# Mutating a minibinder against a fungal NACHT-NTPase domain

Our target was the NACHT-NTPase and P-loop NTPases N-terminal domain-containing protein from the Fusarium sambucinum species complex.

Target sequence: MENFPQVAQALQTLNGSVAGLNAAIQGGTQSDAGQVRVQMAADQVKQSLKYLNNCKSSIEEHPDEYQDDAKKNASGPCSGQIVASLSALAQGIENAHESFPDNVASELKSVLEEFEKVQSSWEQLAQDNGASADNHYPGLLPRLPQHLDGAFEKLGGR

Starting binder: SLKEEVEKMIDEYRKLLNIAKKKGDEEDIEKYKNVLRQIKTIQKRSKKLENSSEEDKKEALEIFKDYIEEQAKN

This is the structural model for those sequences.
Amino acid sequence: MENFPQVAQALQTLNGSVAGLNAAIQGGTQSDAGQVRVQMAADQVKQSLKYLNNCKSSIEEHPDEYQDDAKKNASGPCSGQIVASLSALAQGIENAHESFPDNVASELKSVLEEFEKVQSSWEQLAQDNGASADNHYPGLLPRLPQHLDGAFEKLGGR
Amino acid sequence: SLKEEVEKMIDEYRKLLNIAKKKGDEEDIEKYKNVLRQIKTIQKRSKKLENSSEEDKKEALEIFKDYIEEQAKN
Repeated sequence: MENFPQVAQALQTLNGSVAGLNAAIQGGTQSDAGQVRVQMAADQVKQSLKYLNNCKSSIEEHPDEYQDDAKKNASGPCSGQIVASLSALAQGIENAHESFPDNVASELKSVLEEFEKVQSSWEQLAQDNGASADNHYPGLLPRLPQHLDGAFEKLGGR
Repeated sequence: SLKEEVEKMIDEYRKLLNIAKKKGDEEDIEKYKNVLRQIKTIQKRSKKLENSSEEDKKEALEIFKDYIEEQAKN
């Protein structure tokens, strides 16, 4: 269906890493091991985002195929899985933020900032090709950070 | 010790990098270089755990190993 299956793979990897980070937060942040668990899960999210952004160069080499995906996906399925995982992560952060040690809060803030880089990285390309909020990846990618707005407010980012 | 276990991980991936270099396997060369960069971060974090409980050190080591194994997949 889509012309860039590596983006779908990147989103699947990102979804797993986001879910893993939320699970690490739920496991507790007060012990040294708990803080390590959150830090390493956060690193995994950042690596997943880097992988996603690396897919962009292949798209830039084939702009007509990206535009075709944006047109095909204008009324297509939304990727609810990553949106749900991001919403759950935001809720997990909002619920637990008052108990976060400073190193945990700082690490989570850096994850949120990496999501803003995804918006910056993809926003112009999506706009130039008419992607909408209902698209699968062409409209989805620049909107990922909005699902984390509550977490940004609690951690003092933006 | 936690320090010794992290040093073993470094040694293992250095050996894998050397094998990849001898084969001229550019994909594996880049992969193992990236893994070794990640182990440097783990090394810094492990130093901060030297005064932690033995339970926390053991759990942290398993977390580090799982992370590096995931980075070594393509």

Every structure here, and every verdict on whether binding rose, fell or held, was computed rather than measured.

## 1. Glu59→Gln + Glu70→Val

We begin on the binder's third helix. Glu59 rested on target Ala33 and formed a salt bridge with target Arg37, while Glu70 just brushed target Gln44. Under these mutations, interaction with the target was predicted to be strongly disfavoured, and no reliable pose emerged. Glutamine has no charge to offer the arginine, a plausible cause, though the valine may share the blame.

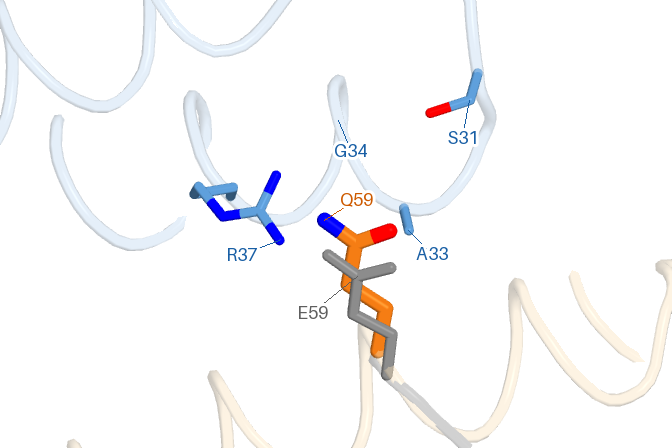
Glu59→Gln overlaid on the earlier pose near target Ala33 and Arg37, with the old side chain gray, the new one orange and target residues blue. Only one of the repeated predictions is pictured each time, with dashes for its possible hydrogen bonds; the discussion ignores those that don't recur across predictions.

## 2. Asp11→Glu + Asn51→Gly + Tyr67→Phe

Binder Asp11, in the first helix, and Asn51, in a loop, had no lasting target contacts. Tyr67, on the third helix, lay against target Met40, Asp43 and Gln44. The predicted outcome for engagement was a large loss, with no dependable placement. Phenylalanine keeps the ring, so the contacts explain little; perhaps glycine loosened the loop.

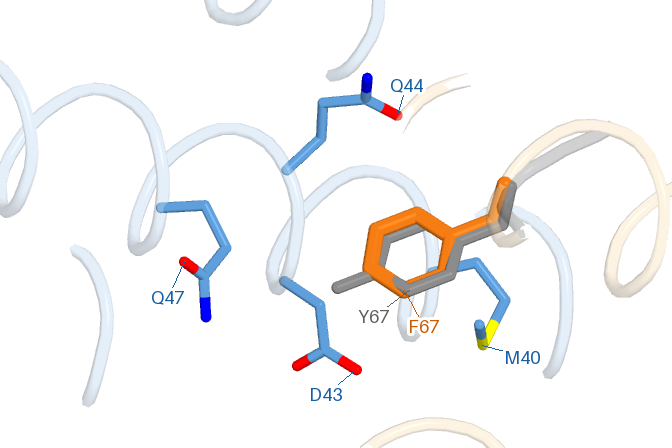
Tyr67→Phe overlaid on the earlier pose, beside target Met40, Asp43, Gln44 and Gln47.

## 3. Thr41→Arg + Arg45→Leu + Ile63→Trp

On the binder's second helix, Thr41 grazed target Asp43, and Arg45 leaned on target Met40 while forming salt bridges with Asp43 and Glu107. Binder Ile63, on the third, contacted target Val36, Arg37 and Met40. With these mutations, the binder was expected to bind less tightly, and its pose was uncertain. Leucine cannot pair with acids, and tryptophan may have been too bulky.

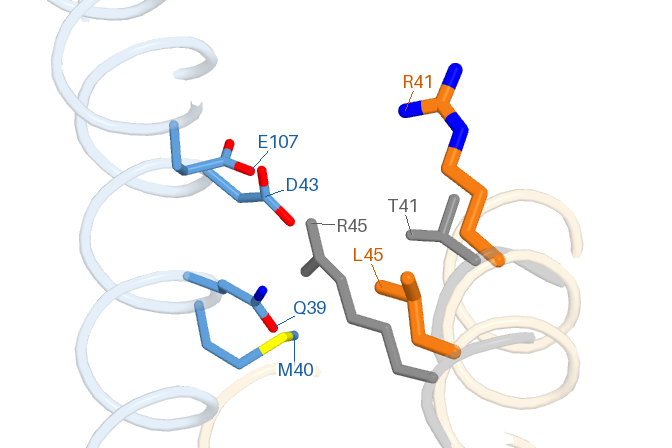
Arg45→Leu and Thr41→Arg overlaid on the earlier pose, near target Gln39, Met40, Asp43 and Glu107.

## 4. Ile39→Leu + Ser46→Ala

Both residues sat in the binder's second helix, neither in steady contact with the target. Predicted engagement by this mutant intensified, and it became the running best. The new side chains also stayed off the target, and binder Tyr67 lost its contact with target Asp43. Why the gain, then? Leucine and alanine both favour helices, so they may have steadied the one carrying Arg45.

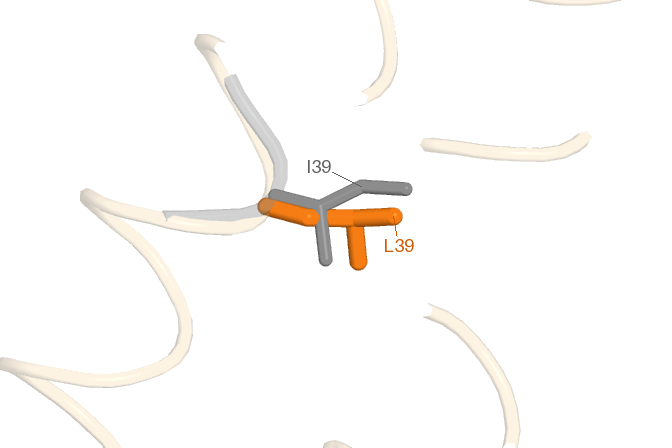
Ile39→Leu, with no target residue close enough to be drawn.

## 5. Asp56→Arg + Phe64→Val + Gln71→Met

Now we return to the binder's third helix. Asp56 lay against target Asp32, hydrogen-bonding to its backbone despite their like charges. Phe64 covered target Val36 and Met40, and Gln71 skimmed target Gln47. This mutant was predicted to be a far looser binder than the running best, with no trustworthy pose. Arginine might have suited the neighbouring acid, but shrinking Phe64 probably left a hydrophobic gap.

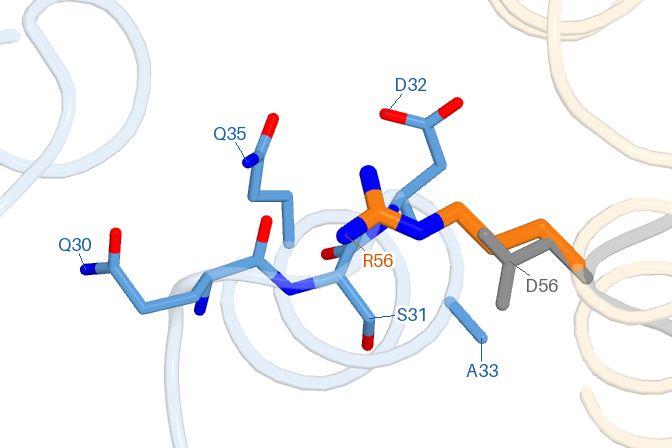
Asp56→Arg overlaid on the earlier pose, near target Ser31, Asp32 and Ala33.

## 6. Lys48→Ala + Tyr67→Phe

Binder Lys48, in the second helix, had no regular target partner. Tyr67 now rested on target Met40 and hydrogen-bonded to target Gln47. Upon these mutations, the modelled complex formed much less readily, and its geometry was unsettled. Losing the hydroxyl would remove that bond, which may have mattered in this particular design, though we cannot clear the alanine.

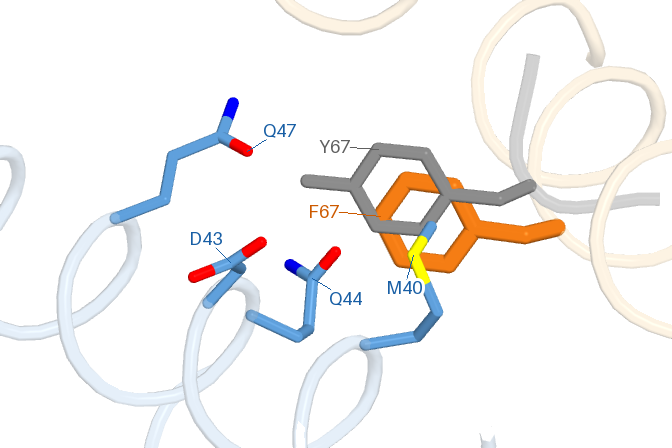
Tyr67→Phe beside target Met40, Asp43, Gln44 and Gln47.

## 7. Gln38→Ser + Arg45→His + Phe64→Met

Binder Gln38, on the second helix, hydrogen-bonded to target Gln47. Arg45 touched target Gln39 and Met40 and bridged Asp43 and Glu107, while Phe64 covered target Val36 and Met40. Under these mutations, predicted interaction was heavily disfavoured, leaving no credible pose. Histidine is short and mostly neutral, so it probably could not serve both acids; serine also gave up reach, and methionine a flat ring.

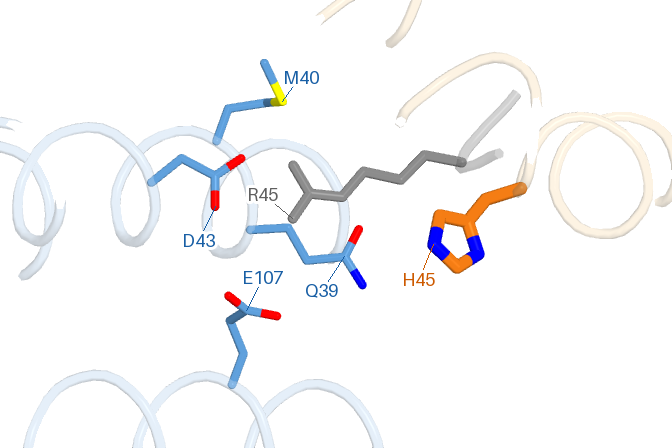
Arg45→His overlaid on the earlier pose, near target Gln39, Met40, Asp43 and Glu107.

## 8. Ala60→Trp + Ile63→Gln + Tyr67→Ser

These positions ran along the binder's third helix. Ala60 touched target Val36; Ile63 met target Val36, Arg37 and Met40; and Tyr67 met target Met40 and Gln47. The computed outcome was a severe loss, without a convincing pose. Two large packing residues turned polar and a tiny one turned huge, which likely spoiled the fit around target Val36 and Met40.

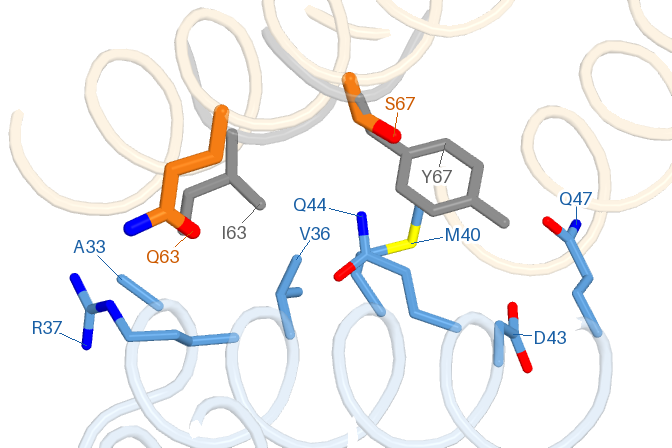
Ile63→Gln and Tyr67→Ser overlaid on the earlier pose, near target Val36, Arg37, Met40 and Gln47.

## 9. Ala60→Ser + Tyr67→Phe

Here one hydroxyl was added and another removed. Binder Ala60 sat against target Val36, and Tyr67 against target Met40, with its hydrogen bond to Gln47. With this pair, the binder was expected to bind far less tightly, and could not be placed with confidence. This design may have depended on the bond to Gln47, or serine may have sat poorly beside the valine.

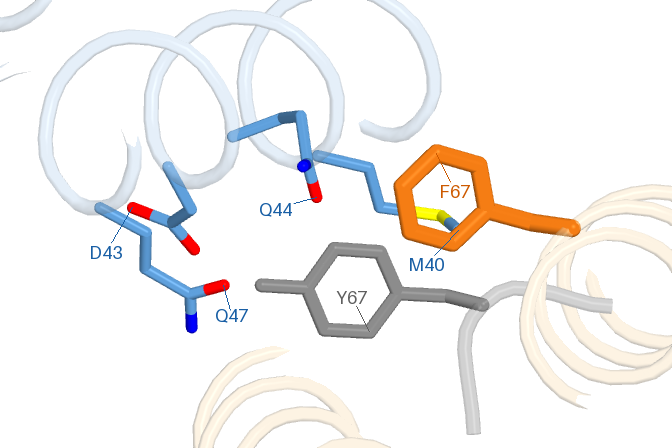
Ala60→Ser + Tyr67→Phe, shown at binder position 67 beside target Met40, Asp43, Gln44 and Gln47.

## 10. Gln38→Asn + Tyr67→Phe

Binder Gln38 and Tyr67 both hydrogen-bonded to target Gln47, and the tyrosine also touched target Met40. Predicted engagement by this mutant waned sharply, and no firm pose appeared. Shortening one side chain and stripping the other's hydroxyl may have left Gln47 without a partner.

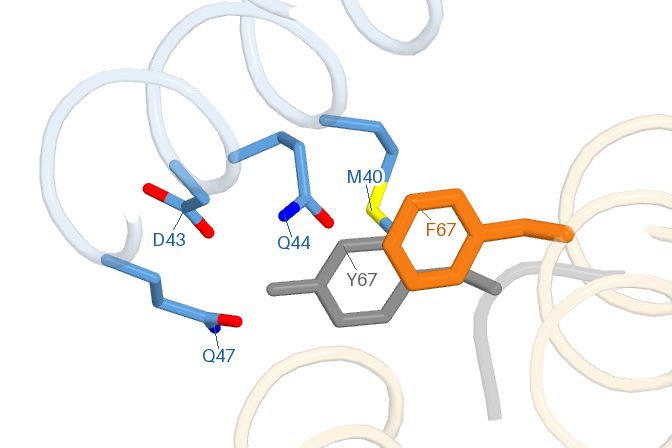
Tyr67→Phe with target Met40, Asp43, Gln44 and Gln47 around it.

## 11. Leu49→Ala + Tyr67→His

Binder Leu49, late in the second helix, pressed against target Asp32 and Val36. Tyr67 still contacted target Met40 and Gln47. This mutant was modelled as a much looser binder than the running best, its position unresolved. Histidine can hydrogen-bond, but both replacements were smaller and less hydrophobic, probably weakening the packing at each end of the site.

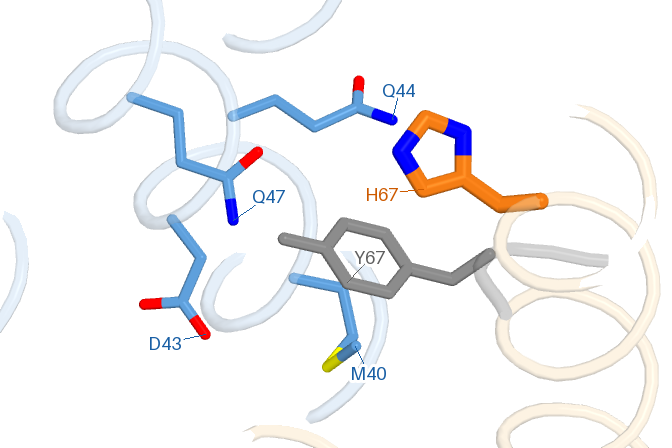
Tyr67→His overlaid on the earlier pose, beside target Met40, Asp43, Gln44 and Gln47.

## 12. Lys15→Glu + Glu70→Lys + Gln71→Leu

Neither binder Lys15, in the first helix, nor Glu70, near the end of the third, held a steady target contact. Gln71 only skimmed target Gln47. Upon these mutations, the predicted complex formed more readily, giving us a new running best.

Leu71 now packed against target Gln47, Lys70 brushed target Gln44, and Glu15 stayed clear. Notice the rearrangement: target Gln47 traded its hydrogen bonds with binder Gln38 and Tyr67 for one with binder Asn34, and Tyr67 regained contact with target Asp43. Leucine may have extended the packed surface, though the charge reversals could also have contributed.

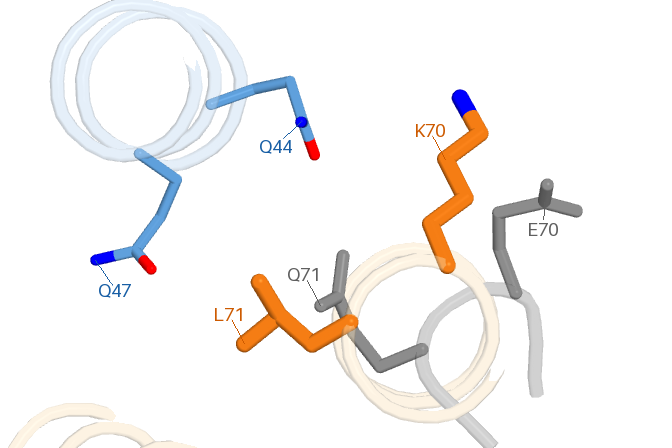
Gln71→Leu and Glu70→Lys beside target Gln44 and Gln47.

## 13. Gln38→Met + Phe64→Tyr

Binder Gln38 by now only grazed target Asp43 and Gln47, while Phe64 still covered target Val36 and Met40. Under these mutations, predicted interaction was essentially unaffected, so the running best stood.

Met38 lay against target Met40 and Asp43, and Tyr64 kept the ring's contacts. Target Asp43 gained a salt bridge with binder Arg37 and a hydrogen bond with Tyr67, and binder Ile63 reached target Ala33. But binder Arg45 let go of target Asp43 and Met40, and Leu49 of target Val36. Gains and losses apparently cancelled.

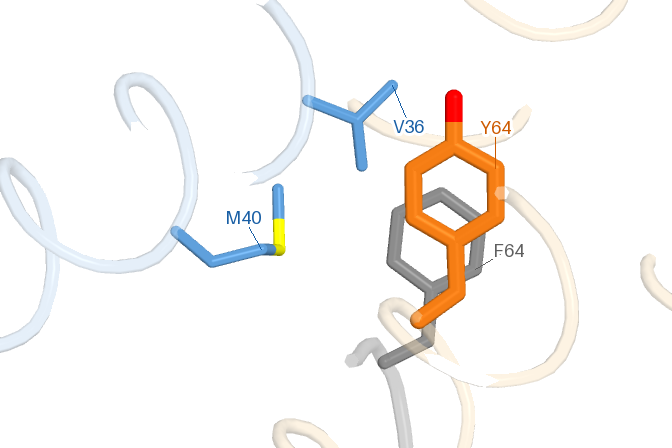
Phe64→Tyr beside target Val36 and Met40.

## 14. Ser52→Thr + Glu59→Leu + Ile63→Leu

Binder Ser52, in the loop, touched and hydrogen-bonded to target Asp32. Glu59 met target Ala33 and paired with target Arg37, and Ile63 contacted target Val36, Arg37 and Met40. The predicted outcome was a large loss, with no reliable pose. As in the first mutant, the salt bridge was removed, making it the likeliest cause, although the two subtler changes of shape might have mattered.

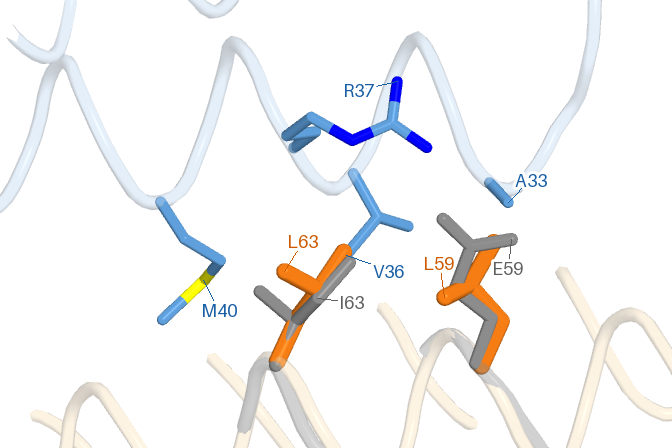
Ile63→Leu and Glu59→Leu overlaid on the earlier pose, near target Ala33, Val36, Arg37 and Met40.

## 15. Arg45→Tyr + Asp56→Tyr

Binder Arg45 lay along target Gln39 and Met40 and bridged Asp43 and Glu107. Asp56 touched target Ala33 and the like-charged Asp32. With two tyrosines, the binder was expected to bind much less tightly, and its placement was doubtful. Any relief from repulsion was probably outweighed by lost salt bridges or added bulk.

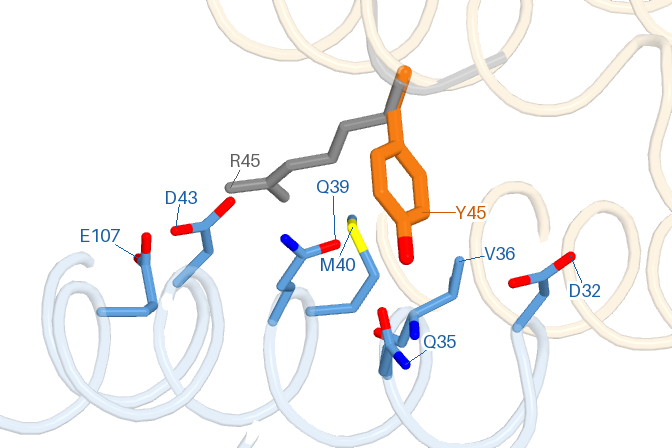
Arg45→Tyr overlaid on the earlier pose, near target Gln39, Met40, Asp43 and Glu107.

## 16. Ala60→Ser + Tyr67→Phe

This was the ninth mutant's pair, applied to the current running best. Binder Ala60 touched target Val36, and Tyr67 lay against target Met40, Asp43 and Gln44. Predicted engagement intensified, and this mutant became the running best.

Phe67 kept those contacts and added target Gln47, while Ser60 merely brushed target Ala33. Why the reversal? The only difference was the twelfth mutant's three mutations. After them, Tyr67 no longer hydrogen-bonded to Gln47, so its hydroxyl may have become dispensable. That cannot be the whole story, since the second mutant fared badly with no such bond to lose; support from Leu71 may also have helped.

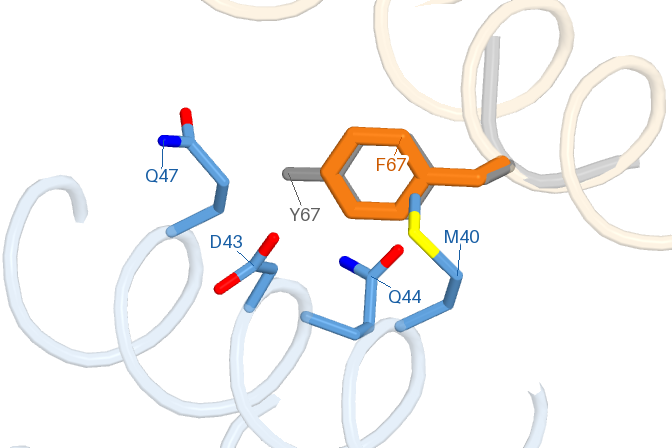
Tyr67→Phe among target Met40, Asp43, Gln44 and Gln47.

## 17. Asn34→Tyr + Asp56→Asn + Lys70→Leu

Binder Asn34, on the second helix, grazed target Gln47; Asp56 rested on target Ala33; and Lys70 brushed target Gln44. This mutant was predicted to be a far looser binder than the running best, with no dependable pose. Such modest contacts hardly explain it, although all three mutants that replaced Asp56 did badly.

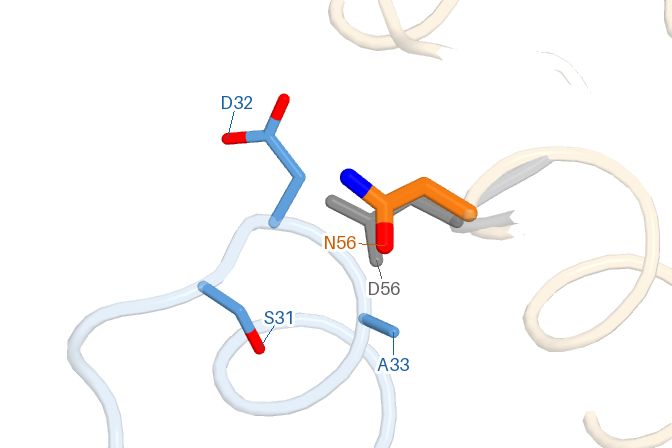
Asp56→Asn overlaid on the earlier pose, near target Ser31, Asp32 and Ala33.

## What the predictions favour for this target

The overall best was the sixteenth mutant, carrying Lys15→Glu + Ile39→Leu + Ser46→Ala + Ala60→Ser + Tyr67→Phe + Glu70→Lys + Gln71→Leu. It was predicted to bind far better than the starting design, through a confidently modelled interface.

Final binder: SLKEEVEKMIDEYRELLNIAKKKGDEEDIEKYKNVLRQLKTIQKRAKKLENSSEEDKKESLEIFKDFIEKLAKN

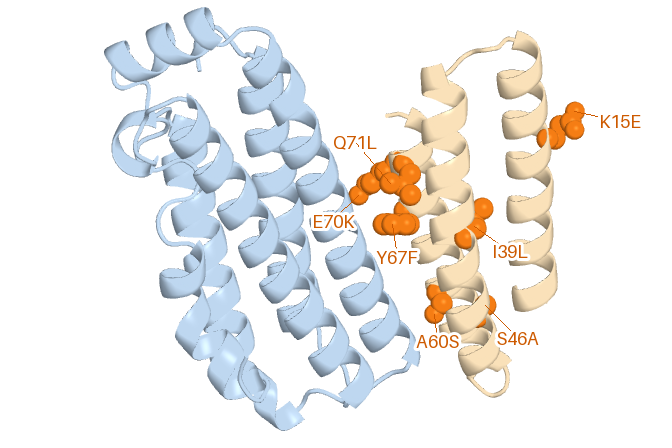
The final complex, with the target pale blue, the binder pale orange and side chains that differ from the start as orange spheres.

So what should we take away? The predictions favoured hydrophobic cover for target Val36 and Met40, supplied by binder Ile42, Leu49, Ile63, Phe64 and Phe67. Position 64 accepted either phenylalanine or tyrosine. Position 67 did best with a six-membered aromatic ring, phenylalanine succeeding only in a design that already had Leu71 against target Gln47.

Around that core, they favoured opposite charges: binder Arg45 for target Asp43 and Glu107, and binder Glu59 for target Arg37. They also favoured keeping binder Asp56 beside target Ala33, and helix-friendly residues at binder positions 39 and 46.

They argued against removing those charges, shrinking the core side chains or crowding tryptophan among them. Since mutations always came in groups, each of these preferences remains an inference, and the same pair could hurt one design and help another.